# Side-chain replacements in a minibinder against a Bacteroidota collagen-like protein

A tyrosine on one strand of the target lay at the heart of the site studied here, with phenylalanine, proline and leucine side chains of the starting binder gathered against it. The target was a collagen-like protein from Bacteroidota, possibly a single domain of it, and the binder was a 66-residue minibinder. All structures and binding outcomes described below came from computational prediction rather than measurement.

Target sequence: MFISCKGKDGAVGPAGAKGDPGAQGTAGAKGETGTANVIYSEWLAIPAPAANTPVRKNFSFMAPKITQEIVDKGHVYGYLKHSTGAVVPLPYASSYTYTSTGEQAGSYLNTILVGLGGISLNQDWLTPGTVQPAFANATGIVGGYVNFRYVIIPGGVSARVASLDYTDYEAVKKFYNLPD

Starting binder: DIEKTIKVYKSDDGRYLLIFYIKKKGGKKIFPILVDFYLPKKDESKLPKIIEKQEKYARKLFKKLN

Predicted complex (target, then binder):
């Protein structure tokens, strides 16, 4: 899971979850006075990859509340919880570093794609040339992440909602009163 | 002309996560760049140098992506 300082880059990634249909999302309560309705998930386990190639890892999450109206007019934001407890917004880029030297072995991009009833989480290797074996051969998510949460904002949002910095999870959590 | 903030997280077992929040001065989009690694206790004095090196890589990656 982590980059090891005493050896080759990375141990075998965390064991992938056995493939169940994606975890159920929890509809969010209506916000406090002055906030838009929000729909959010529990912190979902990350399933085994739906697709896995040397350059791409794909993970599917069911999100039944993502209707055509949400796709057309809404916004969906994703967050990953790291094993350190940090919460990281999507999209982001990752540096893959050799543990023995601290030198960068490459980089990869982490994104979500939103569709009817579902979200794809993708990790894509960016660096030209040989893909780092620990990424190429990973059987699960790369980078020490343990959970995924999504937040759905229906269309018709106020200017205040539109100005919120969705890369700042603590601000989002406070604004919408999201549970731990 | 680039603004940045770093956050550093550590787990009890020595796993570190660095998050570089980078944006162009005057820009509105923050793009996070992450590095995670294990650092044994005996090597913790190296952390400042590791952070400096990783910041250089993060700036390069930000420029490539933006």
């Amino acid at each position: 899971m982590f980059i090891s300082c005493k050896g080759k880059d990375g141990a075998v990634g965390p064991a992938g979850a056995k493939g169940d249909p994606g975890a159920q999302g929890t509809a969010g309560a209506k916000g406090e006075t002055g906030t838009a309705n929000v729909i959010y998930s529990e912190w979902l386990a990350i399933p085994a990859p739906a697709a896995n190639t040397p350059v791409r890892k794909n993970f599917s999450f069911m999100a039944p509340k993502i209707t055509q109206e949400i796709v057309d007019k809404g916004h969906v934001y994703g967050y990953l919880k790291h094993s350190t407890g940090a919460v990281v917004p999507l999209p982001y880029a990752s540096s893959y570093t050799y543990t023995s030297t601290g030198e960068q072995a490459g980089s990869y991009l982490n994104t979500i794609l939103v569709g009817l009833g579902g979200i794809s989480l993708n990790q894509d290797w960016l660096t030209p040339g040989t893909v780092q074996p620990a990424f190429a051969n990973a059987t699960g998510i790369v980078g020490g992440y343990v959970n995924f949460r999504y937040v759905i904002i229906p269309g018709g949002v106020s200017a205040r909602v539109a100005s919120l910095d969705y890369t700042d999870y603590e601000a989002v959590k406070k604004f919408y009163n999201l549970p731990d | 002309d680039i603004e940045k903030t770093i956050k550093v997280y550590k787990s009890d077992d020595g796993r570190y996560l660095l998050i570089f929040y980078i944006k162009k001065k005057g820009g509105k989009k923050i793009f996070p760049i992450l590095v995670d690694f294990y650092l044994p206790k005996k090597d913790e004095s190296k952390l400042p140098k590791i952070i400096e090196k990783q910041e250089k890589y993060a700036r390069k990656l930000f420029k490539k992506l933006n």

The binder's third strand paired with the target's backbone at Ala93 and Ser95, beside that tyrosine, Tyr92. Its first two strands reached the target's His82, Thr84 and Ala86, while its helix lay across the target's Thr97, Gln104 and Ser107. Each step made one or more replacements in the incumbent, the best design so far, and was judged against it.

## Step 1. L17Q, Q54R and L65P

Binder Leu17, on the second strand, rested against the target's His82. In the binder's helix, Gln54 hydrogen-bonded to the target's Thr97 and Gly102 backbone, and Leu65 touched the target's Leu126. With all three replaced, the design was predicted to bind far worse. No reliable binding geometry emerged. Losing hydrophobic leucines or placing proline in a helix may have hurt, but the replacements could not be separated.

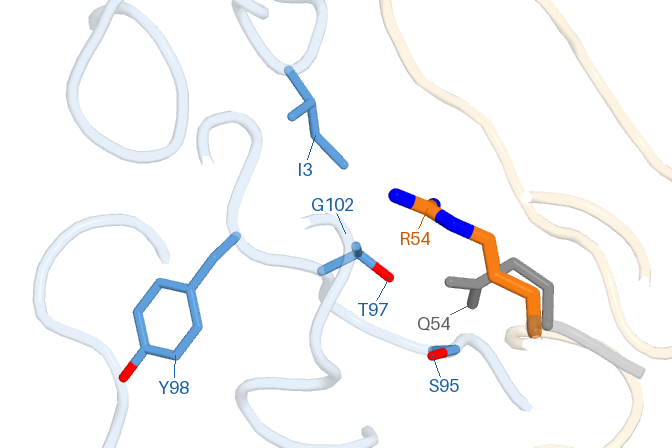
Q54R laid onto the earlier pose near target Ser95, Thr97 and Gly102, with the old side chain gray, the new one orange and target residues blue. Here and below, any dashes link polar atoms that lie close in one sampled model; the description keeps to bonds found in a majority of the models.

## Step 2. P32M

Pro32, on the binder's third strand, sat against the target's Pro89 and Tyr92 and made a backbone hydrogen bond with its Ala93. The methionine variant came out behind in the prediction and could not be placed with confidence. Proline's compact ring probably both fitted this surface and held the backbone ready for pairing.

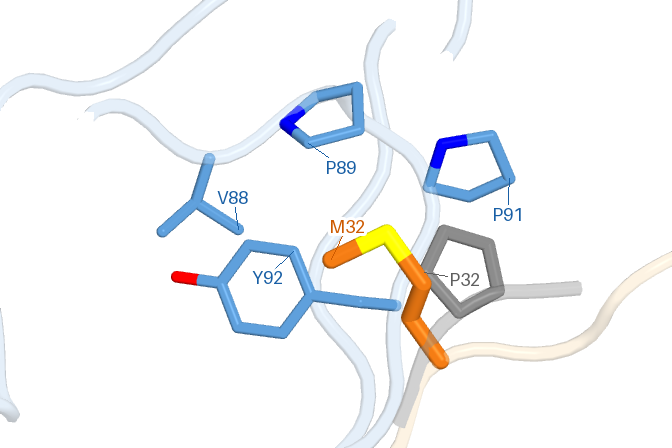
P32M beside target Val88, Pro89, Pro91 and Tyr92.

## Step 3. L34F

Further along that strand, Leu34 contacted the target's Val88 and Tyr92, and its backbone paired with the target's Ala93 and Ser95. Phenylalanine was strongly disfavored by the calculation. The pose became uncertain, suggesting that a large, rigid ring had too little room where the two backbones met.

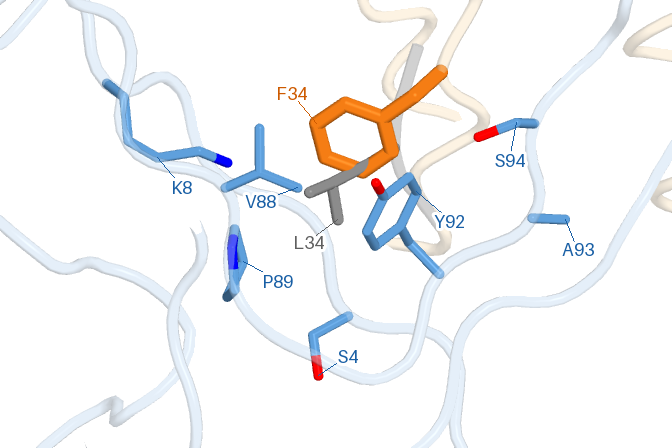
L34F among target Val88, Tyr92, Ala93 and Ser94.

## Step 4. L61W

Leu61 extended from the binder's helix onto the target's Ala93 and Ser107. With tryptophan there, the binder was predicted to bind much worse, and no dependable complex was obtained. The bulky indole plausibly kept the helix from settling over these small residues.

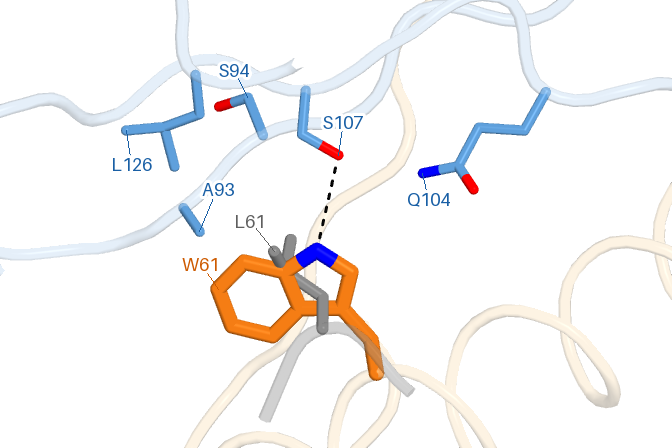
L61W near target Ala93, Ser107 and Leu126.

## Step 5. I33H

Binder Ile33, within the pairing strand, only grazed the target's Ala93. The calculation disfavored histidine and left the binder's placement unresolved. Isoleucine is branched at its β-carbon, a shape that suits strands, so it may have mattered more as structural support than as a contact.

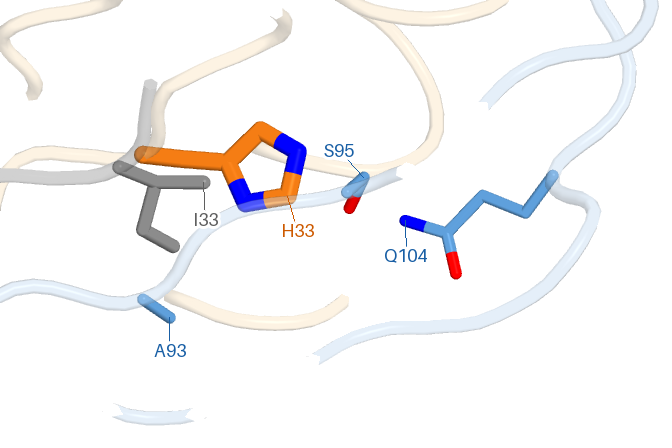
I33H near target Ala93, Ser95 and Gln104.

## Step 6. R15K, P32S and L61K

Binder Arg15 lay against the target's His82, Pro32 against its Pro89 and Tyr92, and Leu61 against its Ala93 and Ser107. The combined variant came out far behind in the prediction, with no trustworthy pose. Nonpolar contacts at positions 32 and 61 had been exchanged for polar or charged groups, a plausible cost, although no single replacement could be blamed.

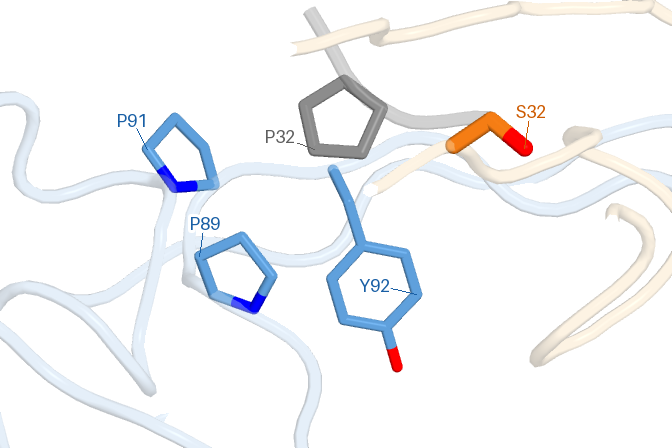
P32S laid onto the earlier pose beside target Pro89, Pro91 and Tyr92.

## Step 7. F37Y

Phe37, on the binder's third strand, had no consistent contact with the target. Adding a hydroxyl gave a design that was predicted to bind worse and lacked a well-defined pose. The interface contacts offered no explanation.

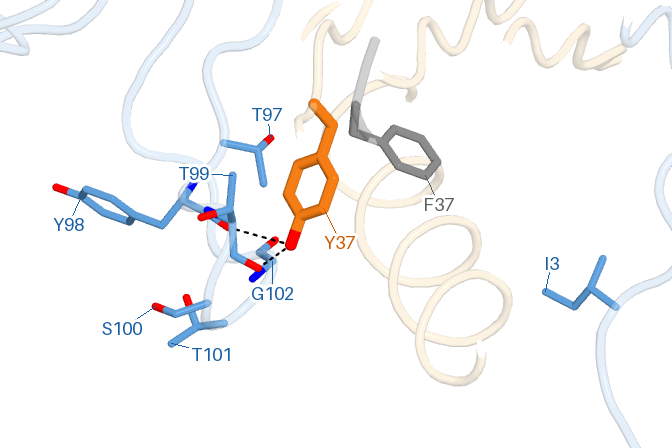
F37Y near target Thr97, Tyr98 and Thr99.

## Step 8. V35F

Val35, also on the third strand, brushed the target's Ser95 and Thr97. Phenylalanine was favored by the calculation, and this variant became the incumbent. The ring settled against the target's Ser95, although binder Gln54 lost its hydrogen bond to the target's Gly102 backbone. The larger side chain probably filled space that valine had left open.

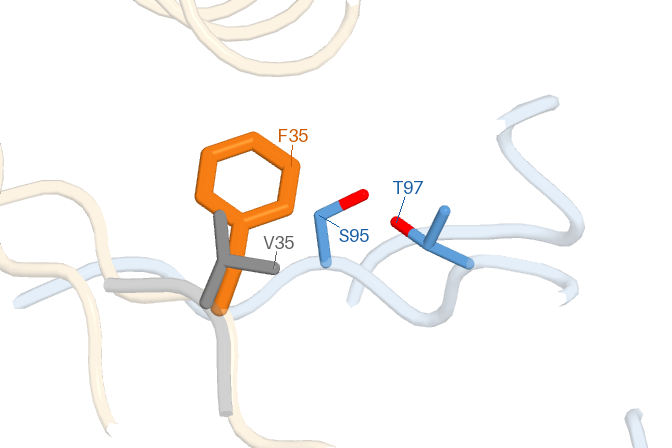
V35F beside target Ser95 and Thr97.

## Step 9. L34T

Binder Leu34, which touched the target's Val88 and Tyr92, was now replaced with threonine. The design was predicted to bind far better, and L34T was carried forward with V35F.

Thr34 no longer packed against the target's Val88, but it kept the Tyr92 contact and the backbone pairing, and added a hydrogen bond to the target's Ser94. Taken with the phenylalanine result, this suggested a tight position with a polar partner, well served by a small, strand-favoring side chain bearing a hydroxyl.

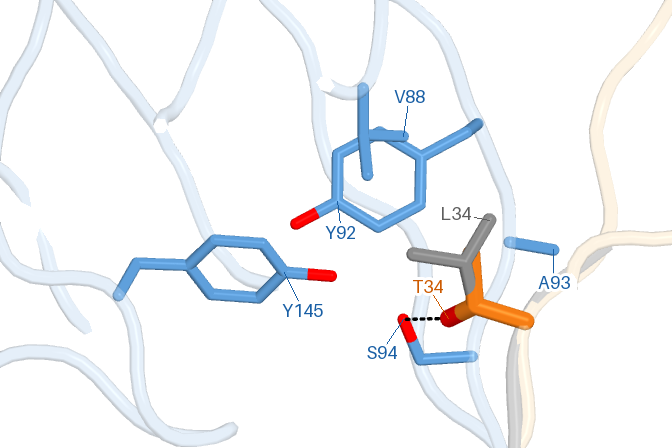
L34T among target Val88, Tyr92, Ala93 and Ser94.

## Step 10. L61F

Binder Leu61, over the target's Ala93 and Ser107, was exchanged for phenylalanine. This variant fell far behind in the prediction. The ring retained those contacts and reached the target's Leu126, while binder Leu65 lost its own contact with that residue. As with tryptophan, aromatic bulk may have disturbed the seating of the helix, so touching more of the target brought no advantage.

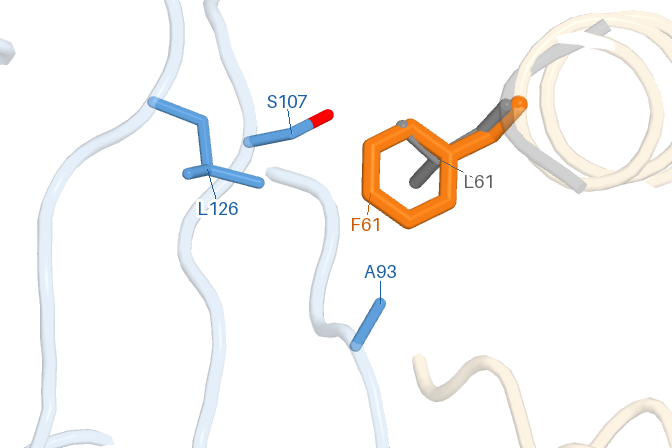
L61F beside target Ala93, Ser107 and Leu126.

## Step 11. I33L

Binder Ile33, in marginal contact with the target's Ala93, was replaced by its isomer leucine. The calculation disfavored the change. Leu33 lay more fully against Ala93, but the pose shifted and binder Leu61 lost its contact there. Since histidine also lacks β-branching, both results were consistent with a preference for isoleucine's shape.

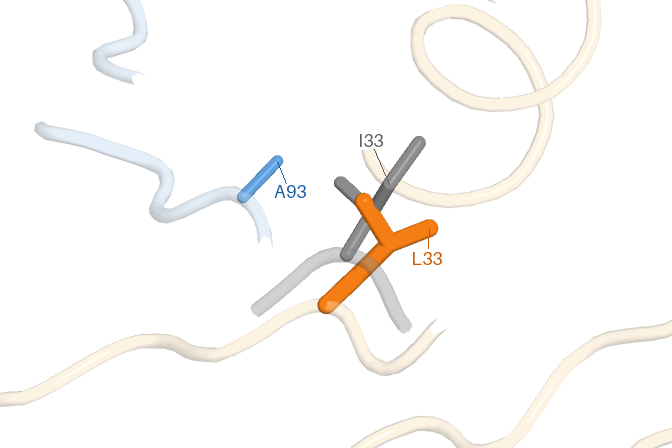
I33L beside target Ala93.

## Step 12. L17K, Y38M and L39A

Binder Leu17 contacted the target's His82, Tyr38 on the third strand skimmed the target's Thr99, and Leu39 in the following loop had no persistent partner on the target. Together, the replacements were predicted to make binding far worse, and the binder could not be positioned reliably. As in step 1, Leu17 had become polar, which might have spoiled its packing, but neither step isolated that effect.

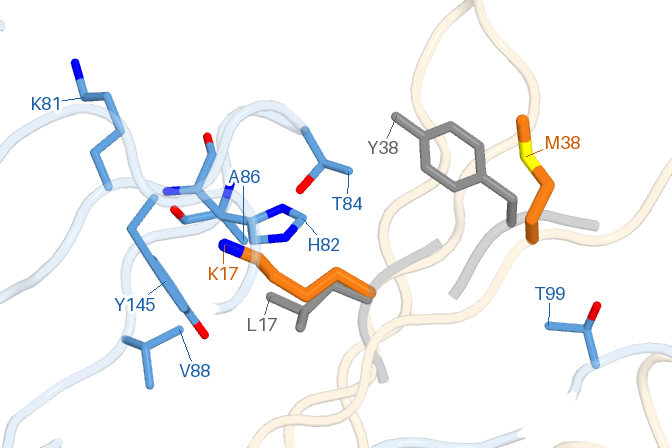
L17K and Y38M laid onto the earlier pose near target His82, Thr84, Val88 and Thr99.

## Step 13. Y9I

Tyr9, on the binder's first strand, covered the target's Thr84 and Ala86. Isoleucine came out behind in the prediction. It touched the same residues, but the binder moved. Its Pro32 gained contact with the target's Val88, while its Ser11, Arg15 and Tyr21 parted from the target's Thr84, His82 and Pro89, respectively. The broad tyrosine ring may have helped set the angle of the binder's sheet.

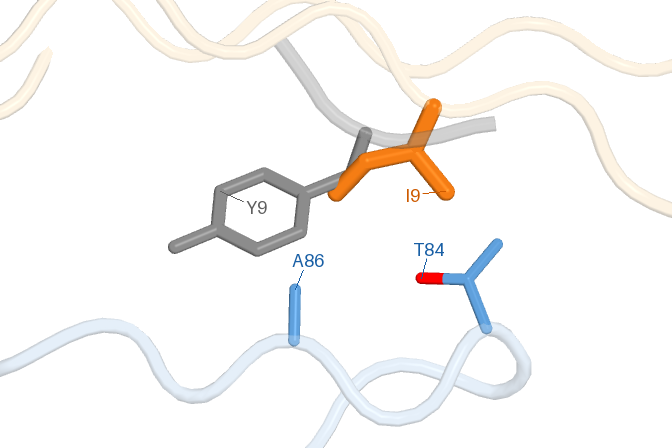
Y9I beside target Thr84 and Ala86.

## Step 14. K10P, S11V and N66Q

On the binder's first strand, Lys10 lightly touched the target's Thr84 and Ser11 rested against it. The terminal Asn66 made no stable target contact. The resulting design was predicted to bind better and became the incumbent, retaining all three replacements.

Val11 contacted both His82 and Thr84 of the target, whereas Pro10 remained peripheral and Gln66 stayed unengaged. The pose shifted, bringing binder Ile19 against the target's Val88 and letting binder Tyr21 and Lys28 hydrogen-bond to the target's backbone at Val87 and Ser163, respectively. Binder Arg15, Tyr21 and Phe35 lost packing against the target's His82, Pro89 and Thr97, in that order. Valine's added nonpolar surface may have contributed, but the gain could be credited only to the set.

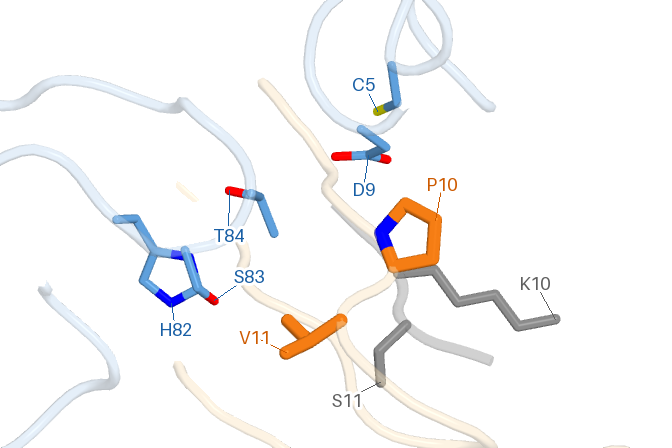
S11V and K10P near target His82, Ser83 and Thr84, with the old binder laid onto the new pose.

## Step 15. K28Y

Lys28, in a binder loop, hydrogen-bonded to the backbone of the target's Ser163, lay against its Asp165 and bonded through its own backbone to the target's Thr167. Tyrosine was heavily disfavored by the calculation, which yielded no convincing pose. A flexible, positively charged side chain probably suited this acidic neighborhood better than a rigid, neutral ring.

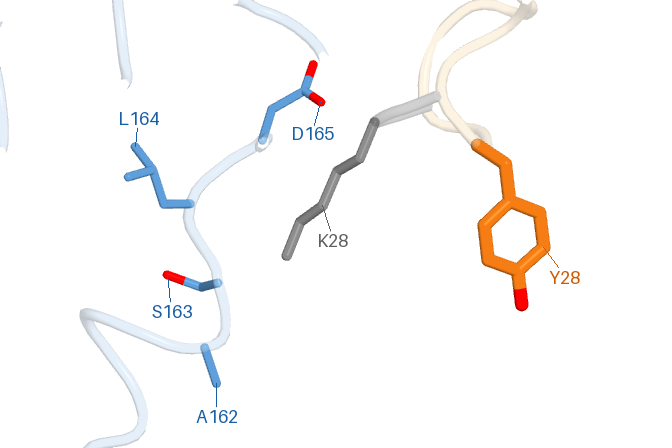
K28Y near target Ser163, Leu164 and Asp165.

## Step 16. Q54K

In the incumbent, Gln54 of the helix lay against the target's Thr97 and hydrogen-bonded to both it and the target's Gln104. Lysine came out ahead in the prediction and was kept. Lys54 only grazed the target's Thr97, Gly102 and Gln104, and binder Lys53 lost its contacts with the target's Thr101 backbone and Gly102. These sparser contacts did not explain the gain. The result did caution against blaming positive charge at position 54 for the outcome of step 1.

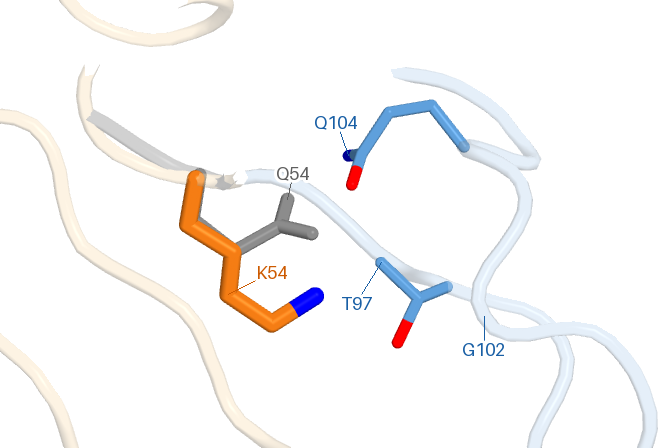
Q54K near target Thr97, Gly102 and Gln104.

## The resulting design

The best design overall carried K10P, S11V, L34T, V35F, Q54K and N66Q. It was predicted to bind far better than the starting binder, with a confidently modelled interface.

Final binder: DIEKTIKVYPVDDGRYLLIFYIKKKGGKKIFPITFDFYLPKKDESKLPKIIEKKEKYARKLFKKLQ

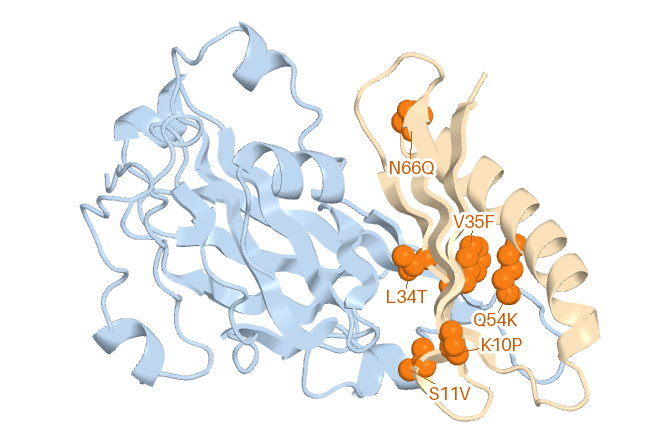
The whole final complex, with the target pale blue, the binder pale orange and side chains that differ from the start as orange spheres.

## What the predictions favored at this site

The predictions favored a binder strand paired with the target's Ala93 and Ser95. Along it, binder Phe31 and Pro32 supplied nonpolar rings against the target's Tyr92, and isoleucine was preferred at position 33. Position 34 did best with a small hydroxyl-bearing side chain able to bond to the target's Ser94, and position 35 with an aromatic ring over the target's Ser95.

Around this core, the favored binder covered the target's His82, Thr84, Ala86 and Val88 with Tyr9, Val11, Leu17 and Ile19, although of these only Tyr9 was tested alone. Its Tyr21 bonded to the target's Val87 backbone, and its Lys28 and Ile30 engaged the target's segment from Ser163 to Asp168. On the binder's helix, Tyr57 bonded to the target's Ser107, a moderately sized Leu61 covered the target's Ala93, and lysine was preferred to glutamine at position 54.

The predictions argued against aromatic side chains at binder positions 28, 34 and 61, and against giving up Tyr9, Pro32, Ile33 or Phe37 for the alternatives tried. Added bulk was favored where the original side chain scarcely reached the target, as at position 35, and disfavored at positions 34 and 61, where leucine already lay against it.